A minibinder for a cyanobacterial DUF3598 protein

The target is a DUF3598 family protein from Cyanobacteriota, or possibly one domain of it. Its site spans several beta strands, a short helix and the adjoining loops. All structures and binding outcomes described here are computed, and none has been measured.

Target sequence: MKPDLTEPYVQSDPLNSPYPIPWNWVLETHAELVANQSFGFRYYRSQSLVSPDGKYAAYSRIQLQGQPELYRSRISSVMFIENLQTGHLRIITASSPLANHHNDDKLSGAIAILIPVSWTESSDRLLGRQFEGFFNSSDGSDYAVIWDRNQNTVTTLAPERIHYTNALLLGWSQANPDQVLFQAGELGNEYWPMWSVEPNGYTALTFEDEPMVYGESVEHIWSGSQARW

Starting binder, 91 residues: MLSPETSKKIAEERLKLFKKILDKKTYKEIKELIEDDGFWLSLEKAKELIKNLEKGRKRTKDPEIKEVADYVLQYLNMVLEDYEESERRRR

Folding the sequences together gives this model.
């Protein structure tokens, strides 16, 4: 018998991702705000993802700005990468919500959730899932957000030069470890093909690749320097 | 859904609105934070950016500048929340 089936399978994810965003927390927290008429900010902290070499931990903070109507609420996030030896934090944000917003929209109903997914086996890069959408829309997609440890740079990737309504991040490519895998297709289709995406964005159809993830998820890691800034 | 390259360019244009409300140093640091330009953020720096951005936000009447400022303040306030939670757990 598989233990603890109710905990992992209670999470609802808009894309049925293998790396679910805390969607049940969003819905339950909003329901509590409505029931108590205490609208405002609520915060979620993801589990920490420790690099294979044990030197870094990645985690996210997610903010719900609750409104009486769920579809007017807003979600944003920050991903942190902590150097466990020094306690220094790298803060990773996403610029795409700024780009997708019109002057009159006021970011109402926007969802932007960035969570760590996997390190590379060598611990030299971190892959994050950025889910973006709107509460009043069935359109939602993932970006891959990649931190390069050696260059201390961040790259955001999505499938390019193909037509799709939804993209689902799968992980690192086993066949080509510098690439990421997505499923991407149109809403309503029974099957979404798998695509590989190179660091420069070049996107190719792939058939016999497998997604890989590395690192250890722990409930929380607290080095002294998170508290010592 | 926009390509990441297009999204970055549009966001950079919107961030230029901060030149109207922030000093040059503060604008540069916020730009680096949002554009992921290798910026390591300390708690003291986050507090400084929040203070300066809130001051600029209060002085403008432009609703678009206020909206962009509120988006950036969300990021910075999550850093403060992380610090406050860490302090509670150390006790």
């Amino acid at each position: 018998m598989k233990p603890d089936l109710t905990e992992p399978y209670v999470q609802s994810d808009p894309l049925n991702s293998p790396y679910p965003i805390p969607w049940n927390w969003v819905l339950e927290t909003h329901a509590e705000l409505v029931a108590n008429q205490s609208f405002g900010f609520r915060y979620y902290r993801s589990q920490s993802l420790v690099s294979p070499d044990g030197k870094y931990a990645a985690y996210s903070r997610i903010q719900l700005q609750g409104q009486p109507e769920l579809y007017r609420s807003r979600i944003s996030s920050v991903m942190f990468i902590e150097n466990l030896q020094t306690g220094h934090l790298r803060i990773i944000t996403a610029s795409s919500p700024l780009a997708n917003h019109h002057n009159d929209d006021k970011l109402s109903g926007a969802i932007a959730i960035l969570i760590p997914v996997s390190w590379t086996e060598s611990s030299d890069r971190l892959l994050g899932r950025q889910f973006e959408g709107f509460f009043n829309s069935s359109d939602g997609s993932d970006y891959a957000v990649i931190w390069d440890r050696n260059q201390n740079t961040v790259t955001t990737l999505a499938p390019e030069r193909i037509h799709y309504t939804n993209a689902l991040l799968l992980g690192w490519s086993q066949a080509n470890p510098d690439q990421v895998l997505f499923q991407a297709g149109e809403l309503g289709n029974e099957y979404w093909p798998m695509w590989s995406v190179e660091p420069n964005g070049y996107t190719a159809l792939t058939f016999e690749d497998e997604p890989m993830v590395y690192g250890e998820s722990v409930e929380h890691i607290w080095s002294g320097s998170q508290a010592r800034w | 859904m926009l390509s990441p390259e297009t999204s970055k360019k549009i966001a950079e244009e919107r961030l230029k609105l901060f030149k109207k409300i922030l000093d040059k140093k503060t604008y540069k640091e916020i730009k680096e934070l949002i554009e992921d330009d290798g910026f390591w953020l300390s708690l003291e720096k986050a507090k400084e950016l929040i203070k300066n951005l809130e001051k600029g936000r209060k002085r403008t009447k432009d609703p678009e500048i206020k909206e962009v400022a509120d988006y950036v303040l969300q990021y910075l306030n999550m850093v403060l929340e992380d610090y406050e939670e860490s302090e509670r757990r150390r006790r």

The binder's first helix lies against target Leu98 and Ala99. The loop after its second helix follows the target strand around Leu89, and its fourth helix crosses target Val78, Phe80 and Arg61. Mutations always refer to the binder. Each variant is compared with the baseline, the best design up to that point.

The first variant is R14M/R90V. Binder Arg14, in the first helix, hydrogen-bonds to the backbone of target Leu98 and His101, while binder Arg90, near the C-terminus, only grazes target Gly224. This variant is predicted to bind much more weakly and is dropped. It yields no reliable pose, but methionine cannot donate arginine's side-chain hydrogen bonds, which may contribute.

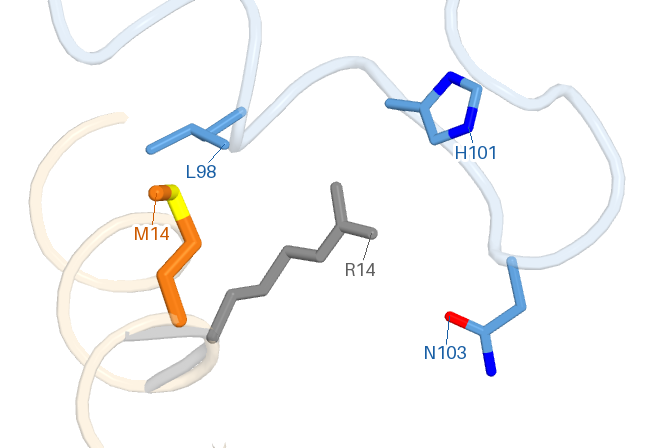
R14M laid onto the earlier design's pose, with the old side chain gray, the new one orange and target Leu98, His101 and Asn103 blue. The close-ups each come from a single predicted structure, whose polar contacts are dashed; only those that persist from model to model count as bonds in the text.

L43Y/D82M changes a third-helix leucine resting on target Trp229 and a fourth-helix aspartate that hydrogen-bonds to target Tyr59 and pairs with target Arg61. The result is a poorer predicted binder, also dropped. Its placement is uncertain, though removing the arginine's charge partner is a plausible cost.

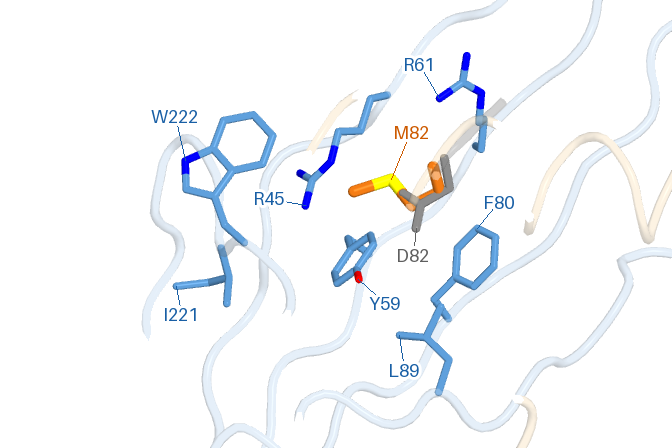
D82M among target residues including Tyr59, Arg61 and Trp222.

Y71D/Q74E puts two acids into the fourth helix, where Tyr71 lies against target Leu98 and Gln74 hydrogen-bonds to target Gln63. Predicted binding is about the same, so the starting design remains the baseline. Asp71 now touches target Pro97 and Glu74 bonds to target Tyr43, apparently an even trade.

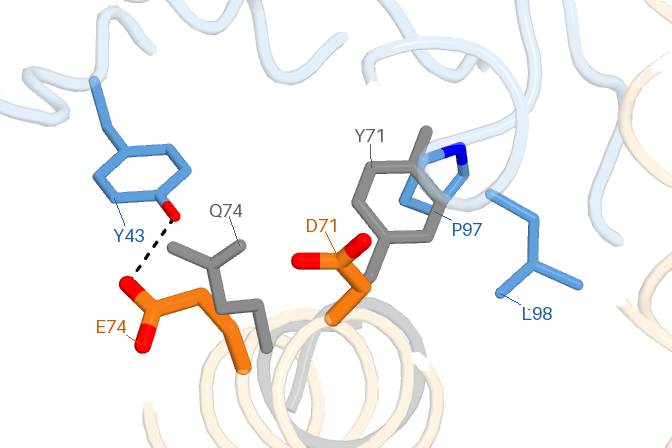
Y71D/Q74E beside target Tyr43, Pro97 and Leu98, with the old binder laid onto the new pose.

L15Y/L33F replaces leucines in the first and second helices that contact target Leu98 and Ile91, respectively. This is a far poorer predicted binder and is set aside. There is no trustworthy pose to inspect, but one or both rings may be too bulky for the space a leucine fills.

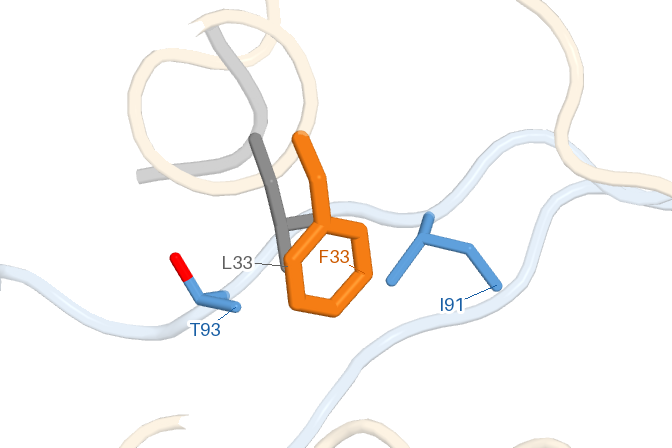
L33F beside target Ile91 and Thr93.

Y71Q/V79A alters the fourth-helix tyrosine on target Leu98 and the valine against target Phe80 and Ile91. The variant is predicted to bind much more tightly and becomes the baseline. Gln71 contacts target Pro97 and Leu98, Ala79 keeps target Phe80, and binder Ser7 reaches target Ser95. Smaller side chains may let the helix settle better, although neither mutation can be credited alone.

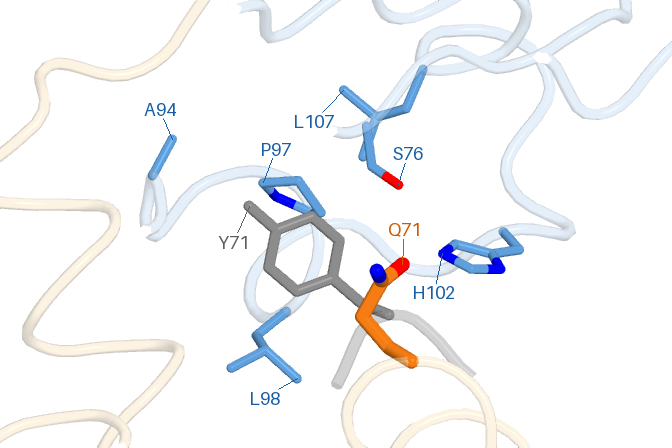
Y71Q among target residues including Pro97, Leu98 and His102.

In I34F/Y83L, the second-helix isoleucine only brushes target Leu98, while the fourth-helix tyrosine rests on target Leu89 and hydrogen-bonds to its backbone. The pair makes a better predicted binder, and both mutations join the baseline. Phe34 reaches target Thr93, Leu83 retains the nonpolar contact, and binder Glu81 gains a salt bridge to target Arg61. Together these probably outweigh the lost hydrogen bond.

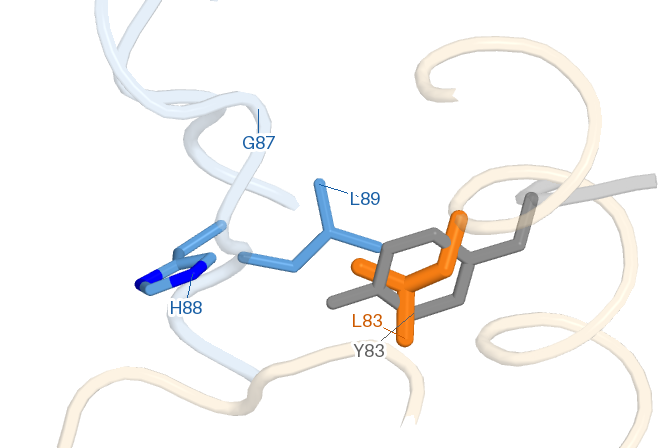
Y83L beside target Gly87, His88 and Leu89.

E67N/R90A changes opposite ends of the fourth helix. In this baseline, Glu67 hydrogen-bonds to the target backbone at His102, and binder Arg90 does so at target Leu84 and Gln85. Predicted binding hardly moves, and the baseline stays. Neither replacement holds a steady contact, suggesting that these peripheral bonds contribute little.

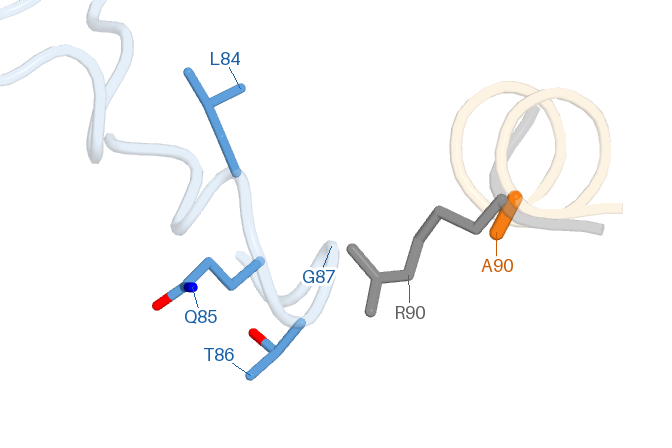
R90A beside target Leu84, Gln85, Thr86 and Gly87.

Y75F/L83M removes the hydroxyl from a fourth-helix tyrosine lying on target Val78, Thr93 and Leu98, and replaces the leucine on target Leu89. The variant is a comparable predicted binder and is not kept. Phe75 contacts target Val78 and Pro97, and Met83 stays on target Leu89, so hydrophobic coverage seems sufficient at both positions.

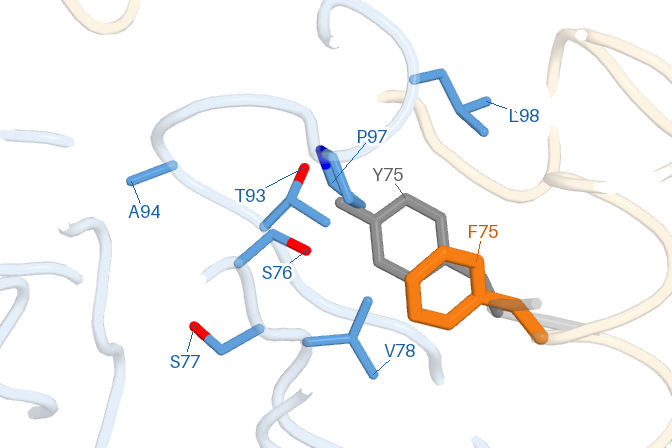
Y75F among target residues including Val78, Thr93, Pro97 and Leu98.

D37E/E64R involves a loop aspartate skimming target Arg90, Asn152 and Thr153, and a fourth-helix glutamate just reaching target His101. The prediction is essentially unchanged, and the baseline stands. Glu37 remains marginal and Arg64 finds no lasting partner, as might be expected at the rim.

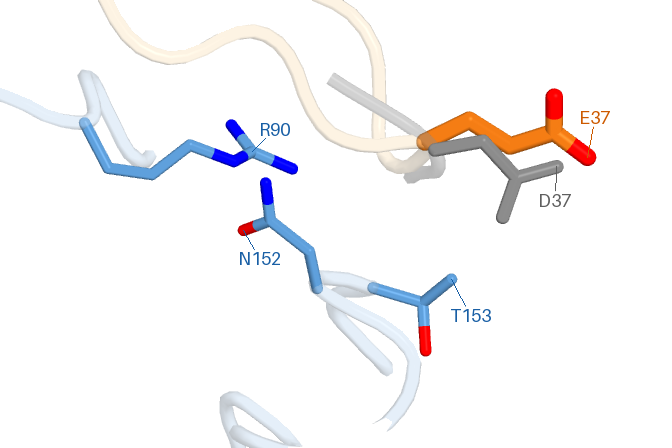
D37E beside target Arg90, Asn152 and Thr153.

L33I/V72M reshapes the leucine on target Ile91 and lengthens a fourth-helix valine that scarcely meets target Leu98. It is predicted to bind about as tightly and is not adopted. Ile33 keeps its partner and Met72 settles against target Leu98, but binder Leu41 leaves target Ile91, so gains and losses may cancel.

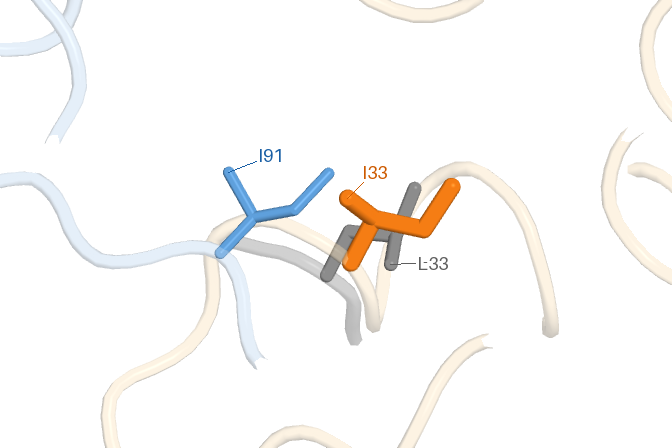
L33I beside target Ile91.

F39Y/E67H changes a loop phenylalanine at the fringe of target Leu89, Arg90 and Asn152, along with the glutamate on target His102. Predicted binding stays level, leaving the baseline in place. Tyr39 remains peripheral, while His67 touches target His102 and bonds to the backbone of target Asn100. This target loop appears to accept varied partners.

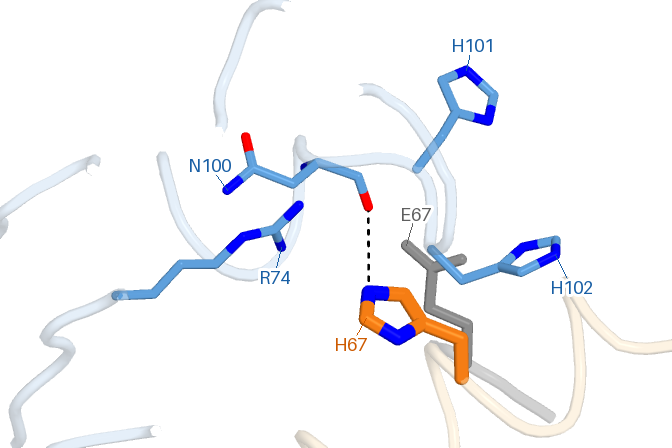
E67H beside target Arg74, Asn100, His101 and His102.

In L41K/Q74H, the loop leucine pairs its backbone with target Leu89 and lays its side chain on target Ile91, while the glutamine touches target Gln63. A much poorer predicted binder results, and it is discarded. The pose shifts: the Lys41 backbone bonds to target His88, binder Trp40 takes over the pairing with target Leu89, and His74 meets target Phe41 and Tyr43. Binder Asp36 also loses its backbone bond to target Val154. A charge facing nonpolar target Ile91 may push the loop out of register, though the histidine could contribute.

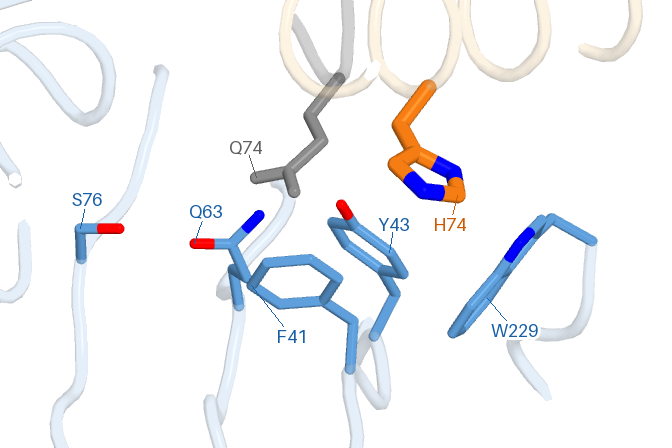
Q74H among target residues including Phe41, Tyr43 and Gln63.

A79N/R90T replaces the alanine on target Phe80 and the arginine bonded to target Leu84 and Gln85. It is predicted to bind far more weakly and is not carried forward. Asn79 still meets the ring, while Thr90 only skims the target loop. Because alanine was tolerated at binder position 90, the likelier cost is burying a polar amide against target Phe80.

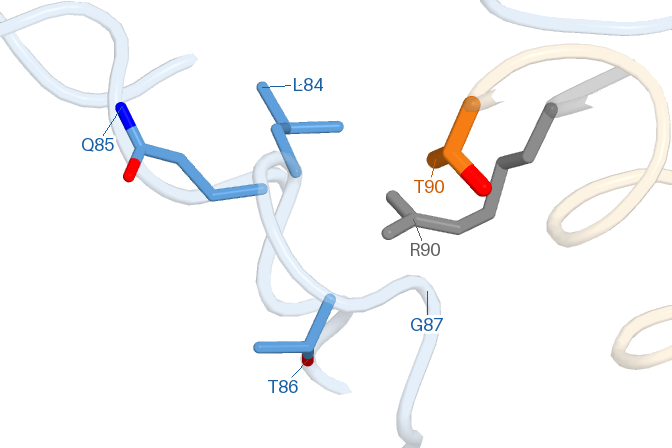
R90T beside target Leu84, Gln85, Thr86 and Gly87.

P4L/D82W changes the first-helix proline on target Tyr143 and Thr156, and the aspartate engaging target Tyr59 and Arg61. The variant is predicted to bind more weakly, so the baseline holds. Leu4 spreads over target Ala94, Ser95, Glu132 and Tyr143, and Trp82 packs broadly and hydrogen-bonds to target Tyr59 and Glu82. As with methionine at binder position 82, added bulk may not repay the lost salt bridge.

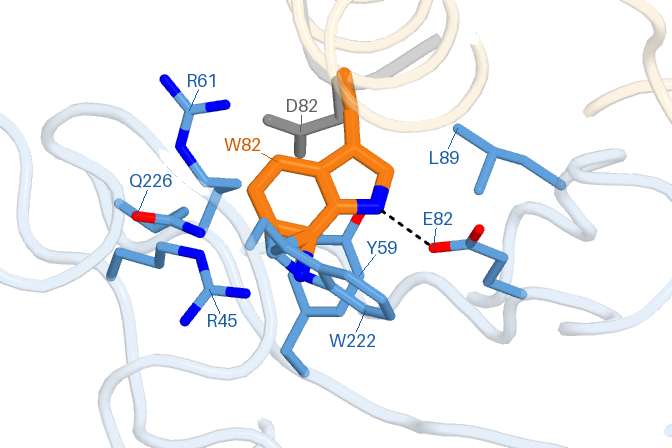
D82W among target residues including Tyr59, Arg61, Glu82 and Trp222.

S7R/Y75I swaps the first-helix serine on target Ser95 and Ser96, and the tyrosine covering target Val78, Thr93 and Leu98. Predicted binding is similar, and neither mutation is retained. Arg7 forms a salt bridge with target Glu132, and Ile75 contacts target Val78, Ile91 and Pro97. Binder Arg14 loses its hold on target Ala99 and Asn100, perhaps offsetting those gains.

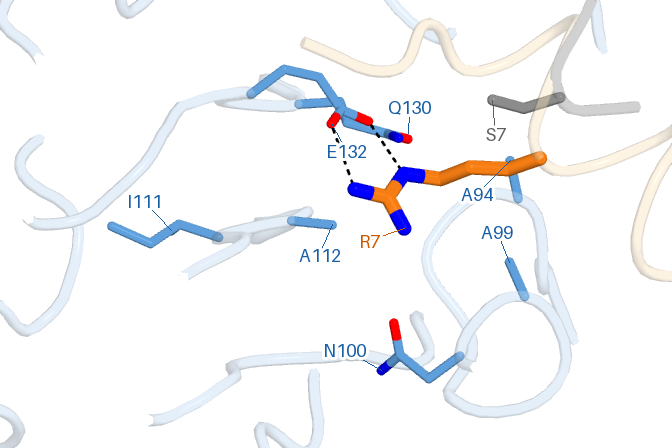
S7R among target residues including Ala99, Ala112 and Glu132.

L33A/E67I trims the leucine on target Ile91 and replaces the glutamate on target His102. This is a roughly equal predicted binder, and the baseline is kept. Ala33 nearly loses contact, and Ile67 lies against target His101. Neighbouring binder Phe34 now reaches target Ile91, which may compensate for the shorter side chain.

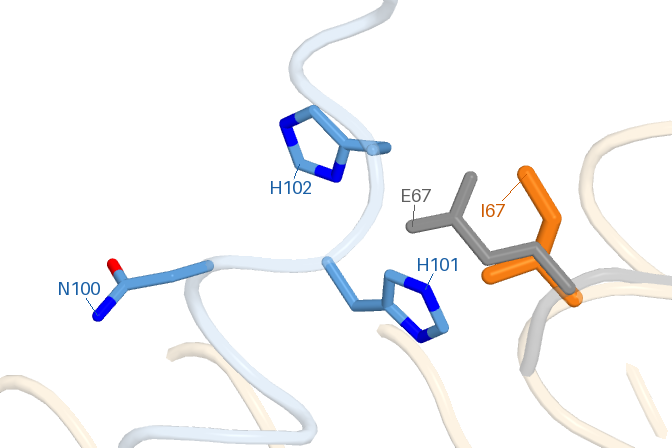
E67I beside target Asn100, His101 and His102.

The best design overall carries I34F/Y71Q/V79A/Y83L. Its interface is confidently modelled, and it is predicted to bind much more tightly than the starting design.

Final binder: MLSPETSKKIAEERLKLFKKILDKKTYKEIKELFEDDGFWLSLEKAKELIKNLEKGRKRTKDPEIKEVADQVLQYLNMALEDLEESERRRR

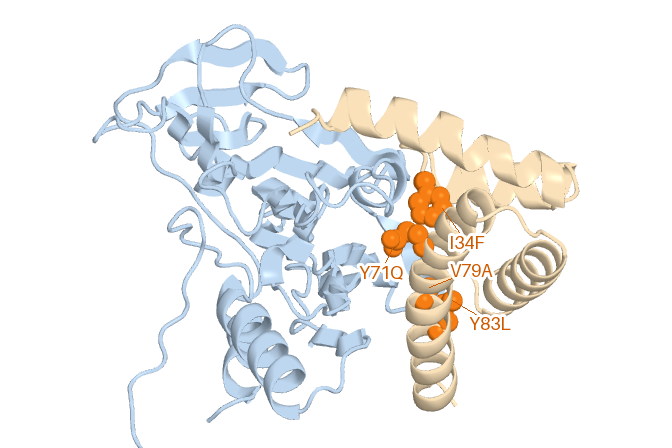
The final complex, with the target pale blue, the binder pale orange and the I34F/Y71Q/V79A/Y83L side chains as orange spheres.

The predictions favor a fourth helix with alanine at 79 against target Phe80, glutamine at 71 beside target Leu98, hydrophobic side chains at 75, 78 and 83, and aspartate at 82 facing target Tyr59 and Arg61. Elsewhere they favor binder Arg14 bonding to the backbone around target Leu98, Phe34 on target Thr93, and a loop that lays Trp40 and Leu41 along the target's Leu89 strand. These preferences are inferred from paired mutations, and those for binder Trp40 and Met78 from contacts alone.

Binder positions 37, 39, 64 and 67 appear permissive. The predictions argue against combining aromatic rings at 15 and 33, placing a charge at 41 or a larger polar group at 79, and giving up the polar interactions of binder Arg14 or Asp82.